Designing a minibinder against a bacterial low molecular weight protein arginine phosphatase

This site on the bacterial low molecular weight protein arginine phosphatase is built mostly from loops, with several glycines that offer backbone but no side chain. Between them, charged residues of both signs lie close to small nonpolar patches. A helical binder has to cover this uneven surface while accommodating the polar groups that it shields from water.

Target sequence: MELLRVLFVCTGNICRSPMAEGLARHHAVRRGIPLSCASAGVGARSDLPASENGVQALRAKGVDIAEHRSQRIDGAQIEWADLIVAMEEEHRLAVREIPESTGKSVVLLSEWAGERPLGPGITDPIGGSPAEYARTADEIEGYIKRALARL

Starting binder: HHHHHHKQLKKKLENMTLEEVLELAKELENKMDSFDEDKSLSEEEKHKLVIEAYKEYIIVHNRAQEMIMKQ

Here is the predicted structure of the unmutated complex.
């Protein structure tokens, strides 16, 4: 299998997509899958850290994203990616507004895992409790593991 | 206790029109810029204030998108 470049996309790039990036990188290494991961936000302000509750939720899983810095999605990242994984349908729609996305594979995280989406995607835990972040991290990890098993 | 503050913001947003929500998002963007430009603040103070305003901005942005997607 050749290197696969995956771009995870949410709104602010401080909650869901940094967690997805970290979990995908972690599990890809453990499975011997050549995966290069990045993340960005459709409404992101640059150079801000991941939410502390998200950092802690992943630390509980042995995954370190403390050095993450937010970035706004742009055409260069889209051109770099082989696959773009959106946390929610609104993120997919926003990516499609960017011209470089034409012809690119853009899927929801559930679709990448081989499942039919039953709603808009992964709910943003922002403003929530540590327990809400932990539940979101578990949900993302489950999809990541299933997606990687299909490669 | 950030989750209590943000939970209260989410509740307030339920009673706002889309126009009001979009205006609040713009106000939060301007607020972040004003913190960056405020020479009376230390870099640590700016960082803390910008991060909190950014979290509020994302919450407000999420509400706006929810309302738009339901139209």
């Amino acid at each position: 299998m050749e290197l696969l470049r995956v771009l995870f996309v949410c709104t602010g790039n401080i909650c869901r997509s940094p967690m997805a990036e970290g979990l995908a990188r972690h599990h890809a290494v453990r499975r011997g899958i050549p995966l290069s991961c990045a993340s960005a936000g459709v409404g992101a302000r640059s150079d801000l850290p991941a939410s502390e509750n998200g950092v802690q939720a992943l630390r509980a899983k042995g995954v370190d994203i403390a050095e993450h810095r937010s970035q706004r999605i742009d055409g260069a990242q889209i051109e770099w990616a082989d696959l773009i994984v959106a946390m929610e349908e609104e993120h997919r729609l926003a990516v499609r507004e960017i011209p470089e996305s034409t012809g690119k594979s853009v899927v929801l995280l559930s679709e990448w895992a081989g499942e039919r989406p039953l709603g808009p995607g992964i709910t943003d835990p922002i403003g929530g409790s540590p327990a809400e972040y932990a539940r979101t991290a578990d949900e993302i990890e489950g999809y990541i593991k299933r997606a990687l098993a299909r490669l | 206790h950030h989750h209590h503050h943000h939970k209260q913001l989410k509740k307030k947003l339920e009673n706002m029109t889309l126009e009001e929500v979009l205006e609040l998002a713009k106000e939060l963007e301007n607020k972040m810029d004003s913190f960056d430009e405020d020479k009376s603040l230390s870099e640590e103070e700016k960082h803390k204030l910008v991060i909190e305003a950014y979290k509020e901005y994302i919450i407000v942005h999420n509400r706006a998108q929810e309302m738009i997607m339901k139209q």

All structures and effects described here come from computation, not measurement. Each candidate is made from, and compared with, the template, meaning the best design so far. Substitutions are always in the three-helix binder, and the phosphatase's residues are labelled as target residues.

1. D33→N/D36→E alters two helix 2 aspartates that each form a salt bridge with target R45. The variant is predicted to be less able to bind the target. N33 offers the arginine a neutral hydrogen bond and E36 only grazes it, so the loss of both ion pairs is the likely cost.

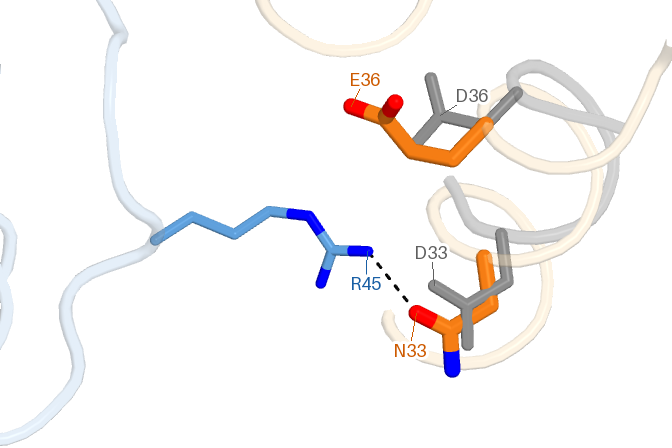
D33→N/D36→E beside target R45, with old side chains in gray, new ones in orange and target residues in blue. In every panel, a dashed line is a polar contact in that particular model; a bond that most other predictions lack is treated as absent in the text.

2. H3→Y/H47→K replaces a helix 1 histidine resting on target G128 and a helix 3 histidine that just reaches target P49. According to the structural model, the pair increases binding, and this candidate becomes the template. Y3 covers target G128 and S129, while K47 finds no lasting partner. The larger ring lying along the loop is a plausible cause, though the two substitutions are not separated.

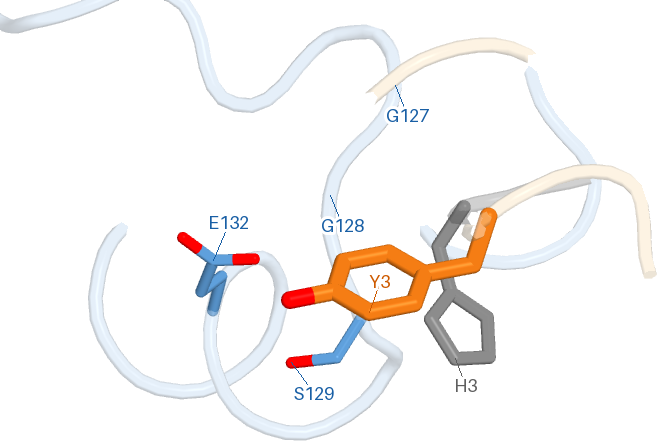
H3→Y with target G127, G128, S129 and E132.

3. M32→E/H61→Y changes the helix 2 methionine lying against target R45 and the helix 3 histidine touching target T11. The variant is predicted to be a far worse binder than the template. E32 adds a salt bridge to R45 and Y61 still meets T11. Binder V50 shifts from target L48 to R45, and binder I58 picks up T11. These contacts do not readily explain so large a drop.

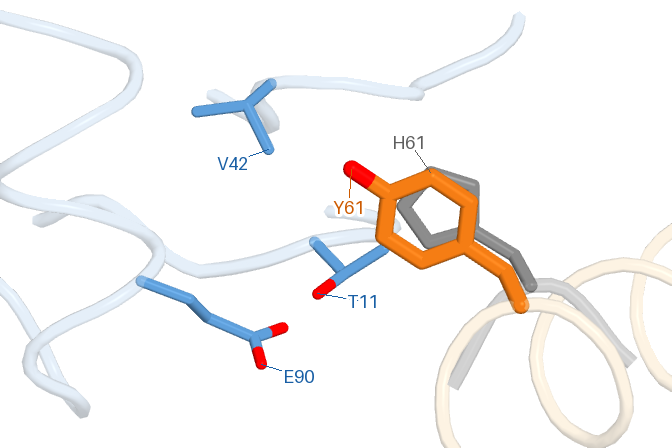
H61→Y with target T11, V42 and E90.

4. M32→E alone changes the same neighbour of target R45. With it, the binder is expected to grip the target less well. The new salt bridge and the shift of binder V50 recur, and binder H61 gains a hydrogen bond to target E90. With two aspartates already on R45, a third carboxylate may be worth less than methionine's nonpolar cover. The drop is smaller than in candidate 3, suggesting that H61→Y does additional harm there.

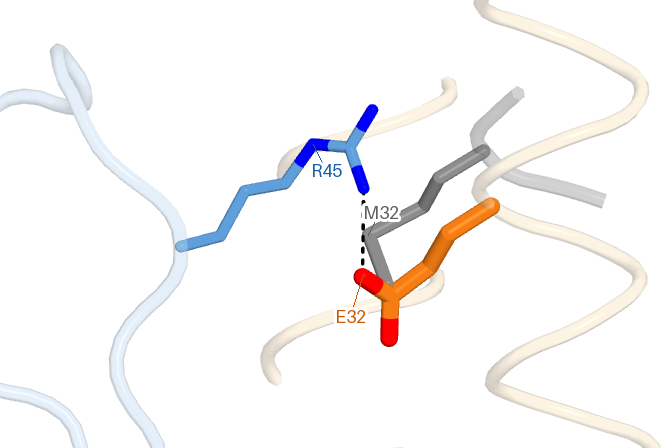
M32→E beside target R45.

5. M32→F/K55→N replaces the methionine at target R45 and a helix 3 lysine lying against target I126. Predicted affinity falls below the template's. Both new residues keep those partners, but binder D33 loses its salt bridge to R45. The rigid ring may disturb the arginine, and asparagine has less hydrocarbon than lysine to offer I126. Either could contribute.

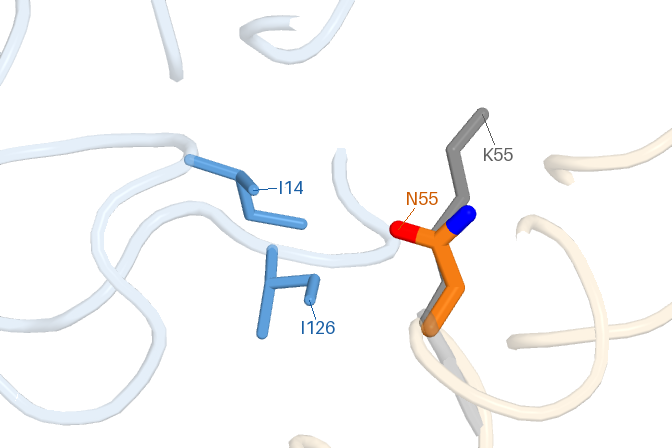
K55→N with target I14 and I126.

6. Y3→S exchanges the tyrosine covering target G128 and S129. The variant is expected to bind the target less well. S3 only skims target G127, G128 and S129. A glycine-rich stretch exposes flat backbone, which a broad ring can probably cover much better than a short side chain.

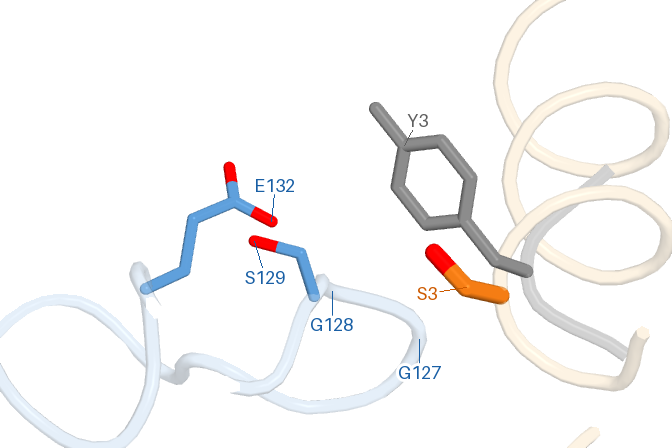
Y3→S with target G127, G128, S129 and E132.

7. K10→F/Y54→E changes two residues that hydrogen-bond to target backbone. K10, in helix 1, bonds to target I126. Y54, in helix 3, bonds to target G12 and R45 and also nestles against target I14, A44 and L48. According to the structural model, binding decreases greatly. The variant cannot be placed reliably, so its contacts are unknown. Losing the well-connected tyrosine is a likely cause, but the lysine goes with it.

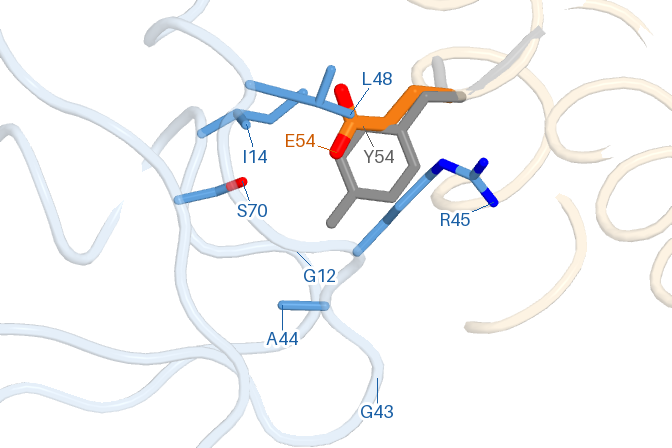
Y54→E, laid onto the earlier design's pose, with target G12, I14, G43, A44, R45, L48 and S70.

8. I51→M/I59→K alters two helix 3 isoleucines, which touch target P49 and I126 respectively. The variant is computed to be a much poorer binder than the template. M51 extends to target I14 and L48 as well as P49, and K59 stays against I126. However, binder Y3 leaves target G128 and S129, and binder K10 loses its backbone hydrogen bond. The release of these helix 1 contacts may outweigh the methionine's added reach.

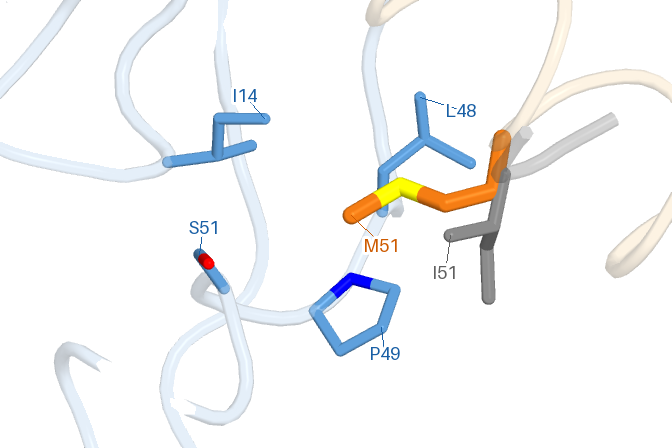
I51→M with target I14, L48, P49 and S51.

9. Y3→N/N62→S replaces the ring over target G128 and S129 and the helix 3 asparagine that hydrogen-bonds to target D124. With these, the binder's predicted grip is far weaker. N3 touches target G127 instead, S62 hardly reaches target T11 and D124, and binder Q65 comes away from target E90. Shortening both side chains probably loosens two separate parts of the interface.

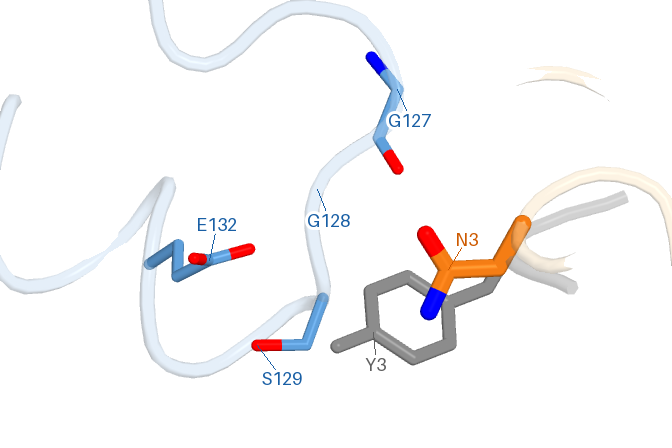
Y3→N with target G127, G128, S129 and E132.

10. M32→F/Y54→R changes the methionine on target R45 and the tyrosine lodged among target G12, I14, A44, R45 and L48. Modelled affinity is lower than the template's. The binder adopts a different pose, with F32 against target E90 and R54 forming a salt bridge to E90 and touching target A94. F32 does not cause such a move in candidate 5, which suggests that Y54 helps fix the original placement.

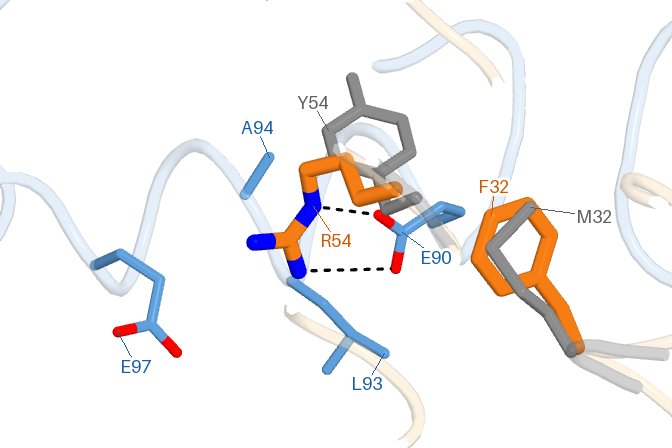
Y54→R/M32→F with target E90, L93, A94 and E97, the old binder laid onto the new pose.

11. I58→L swaps a helix 3 residue touching target G12 and I126 for its isomer. The variant is predicted to be a weaker binder. L58 meets target G12 and I14 but no longer I126. Leucine is similarly nonpolar but branches farther from the backbone, so shape is the likely difference.

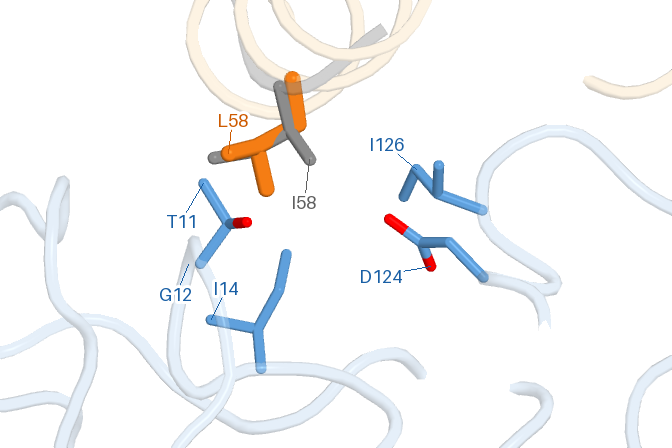
I58→L with target T11, G12, I14, D124 and I126.

12. D36→E/I58→M alters an aspartate paired with target R45 and the isoleucine spanning target G12 and I126. According to the structural model, binding is about unchanged, and the template stays. E36 keeps the salt bridge this time, while M58 holds both partners and adds target T11. Elsewhere, binder K10 and I59 gain target G127, binder Y54 loses target A44, and binder K47 approaches the like-charged target R69. Preserving the ion pair and the I126 contact may explain the tolerance.

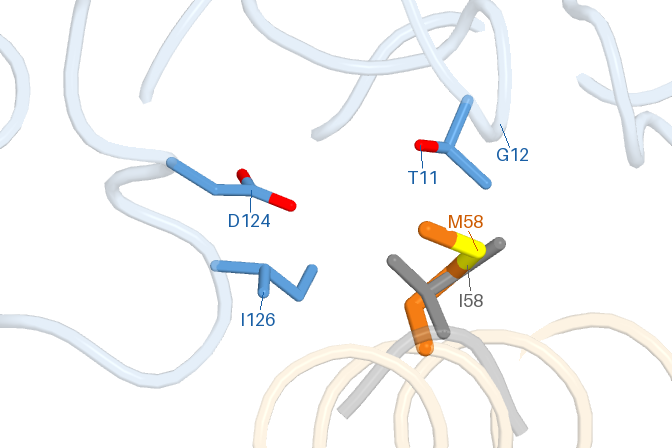
I58→M with target T11, G12, D124 and I126.

13. Q65→M replaces a helix 3 glutamine lying against target E90. The variant is predicted to be a better binder and becomes the template. M65 touches the same residue, so no new partner explains the gain. Methionine may fit the hydrocarbon part of the glutamate better, without an amide that must shed water.

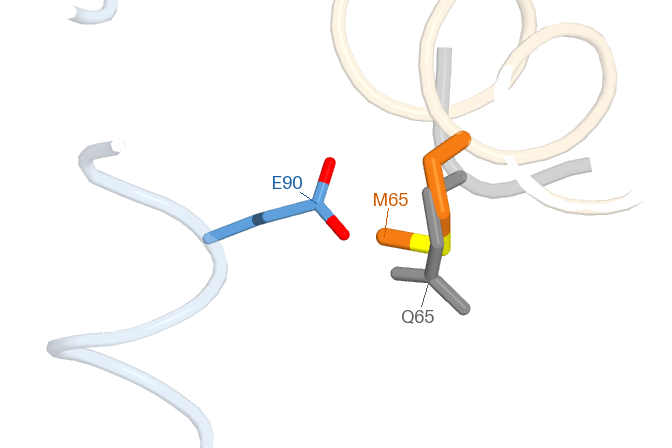
Q65→M beside target E90.

14. M32→A/I58→L changes the methionine on target R45 and the isoleucine that, in this template, touches target G12, I14 and I126. With these, the binder is expected to hold the target less firmly. A32 scarcely reaches R45, and L58 gains target T11 but again gives up I126. Binder V50 also leaves target L48. The thinner nonpolar cover probably outweighs a new hydrogen bond from binder H61 to target E90.

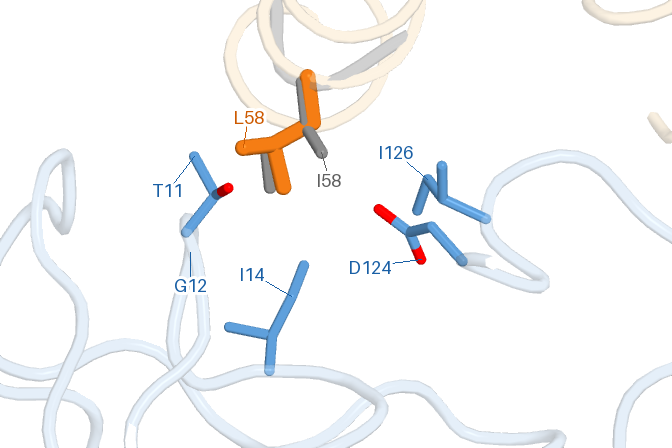
I58→L with target T11, G12, I14, D124 and I126.

15. K47→E/Y57→W alters two helix 3 residues, a lysine with no regular target partner and a tyrosine that brushes target G43. Predicted affinity improves, and this candidate becomes the template. E47 forms a salt bridge with target R69, and W57 lies against target T11 and G43. Opposite charge suits the arginine and a larger ring can cover more loop surface, but their shares of the gain are unknown.

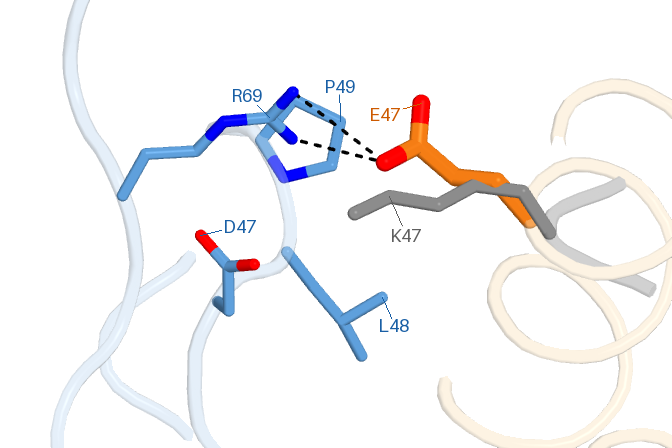
K47→E with target D47, L48, P49 and R69.

16. I59→T/N62→Q changes the isoleucine on target I126 and the asparagine bonded to target D124. The variant is predicted to bind less well than the template. Q62 hydrogen-bonds to target T11, R16 and D124, but T59 nearly loses I126. Binder K10 drops its bond to the I126 backbone, and binder W57 leaves T11. The extra polar contacts apparently fail to repay these losses.

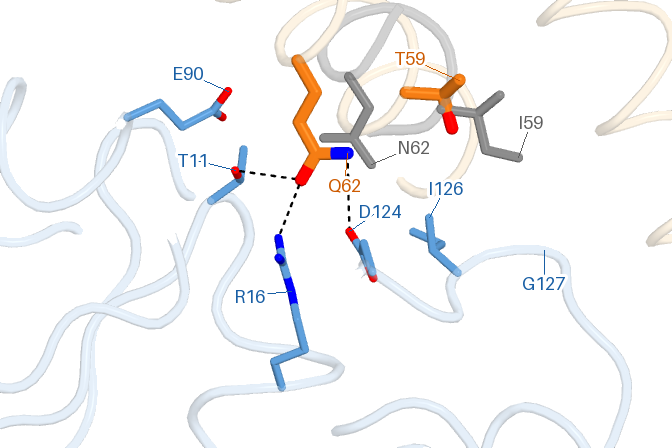
N62→Q/I59→T with target T11, R16, E90, D124, I126 and G127.

17. N62→K replaces only the asparagine that hydrogen-bonds to target D124. According to the structural model, this decreases binding. K62 forms salt bridges with target E88 and E90 in place of that bond. A short amide may fit here better than a long, flexible cation that is costly to immobilize and strip of water.

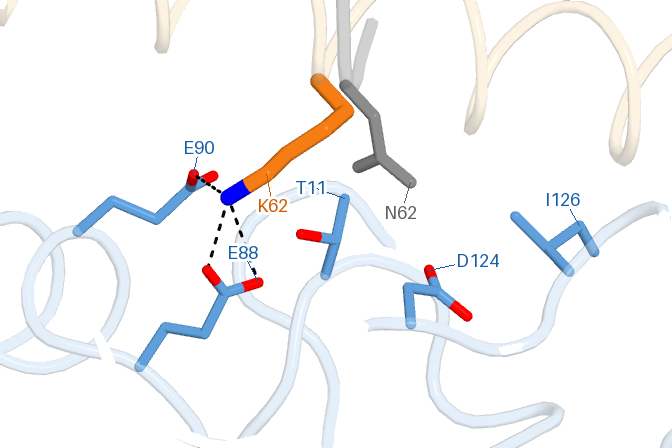
N62→K with target T11, E88, E90, D124 and I126.

18. K10→N/M32→D changes the lysine bonded to the backbone of target I126 and the methionine against target R45. The variant is computed to be a worse binder than the template. N10 makes no persistent target contact. D32 pairs with R45 and binder V50 also touches it, but binder D33 loses its bridge to R45 and binder E47 its bridge to target R69. The new acid seems to displace an existing partner, while asparagine is probably too short to replace the lysine.

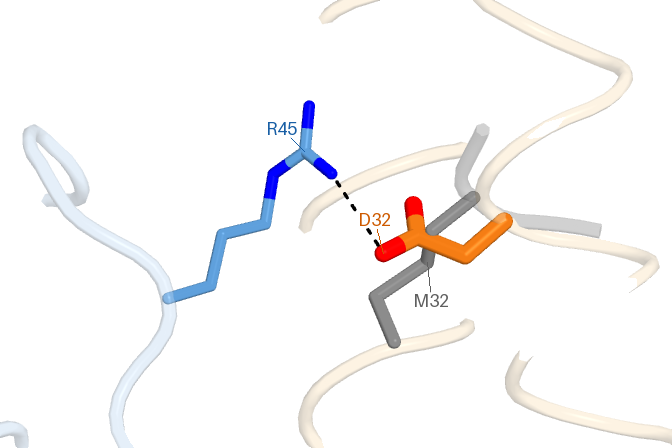
M32→D beside target R45.

The best design overall is candidate 15, which carries H3→Y/H47→E/Y57→W/Q65→M relative to the start. It is predicted to bind far better than the starting binder, and its interface is modelled with confidence.

Final binder: HHYHHHKQLKKKLENMTLEEVLELAKELENKMDSFDEDKSLSEEEKEKLVIEAYKEWIIVHNRAMEMIMKQ

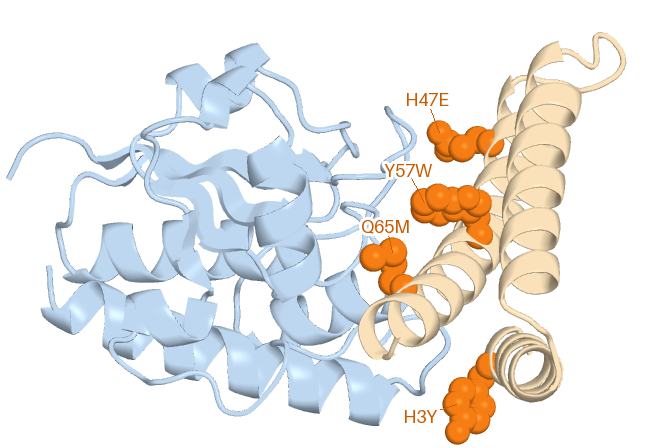
The whole final complex, with the target in pale blue, the binder in pale orange and side chains that differ from the start as orange spheres.

The predictions favor an interface centred on helix 3. Binder Y54 supplies both a ring and backbone hydrogen bonds among target G12, I14, A44, R45 and L48. Binder I58, I59 and K55 cover target I126, while V50 and I51 meet target L48 and P49. Position 58 appears to need a nonpolar side chain that reaches I126, as isoleucine and methionine do. Farther along, the favored residues are histidine at 61 by target T11, asparagine at 62 for target D124, and methionine at 65 against target E90, with M69 on target L93.

Around this core, the predictions favor broad rings over the glycine-containing loops, with tyrosine at binder position 3 and tryptophan at 57, and a lysine at 10 that reaches target backbone. Target R45 is best served by acids at binder positions 33 and 36 with methionine at 32, and target R69 by glutamate at 47. Several of these preferences rest on paired substitutions and are correspondingly less certain.

The changes to avoid, on these predictions, are a small polar residue at binder position 3, a third acid at 32, a charged residue at 54, leucine at 58, tyrosine at 61 and lysine at 62. An added salt bridge or hydrogen bond is not enough to raise predicted binding when it displaces close packing or an established polar contact.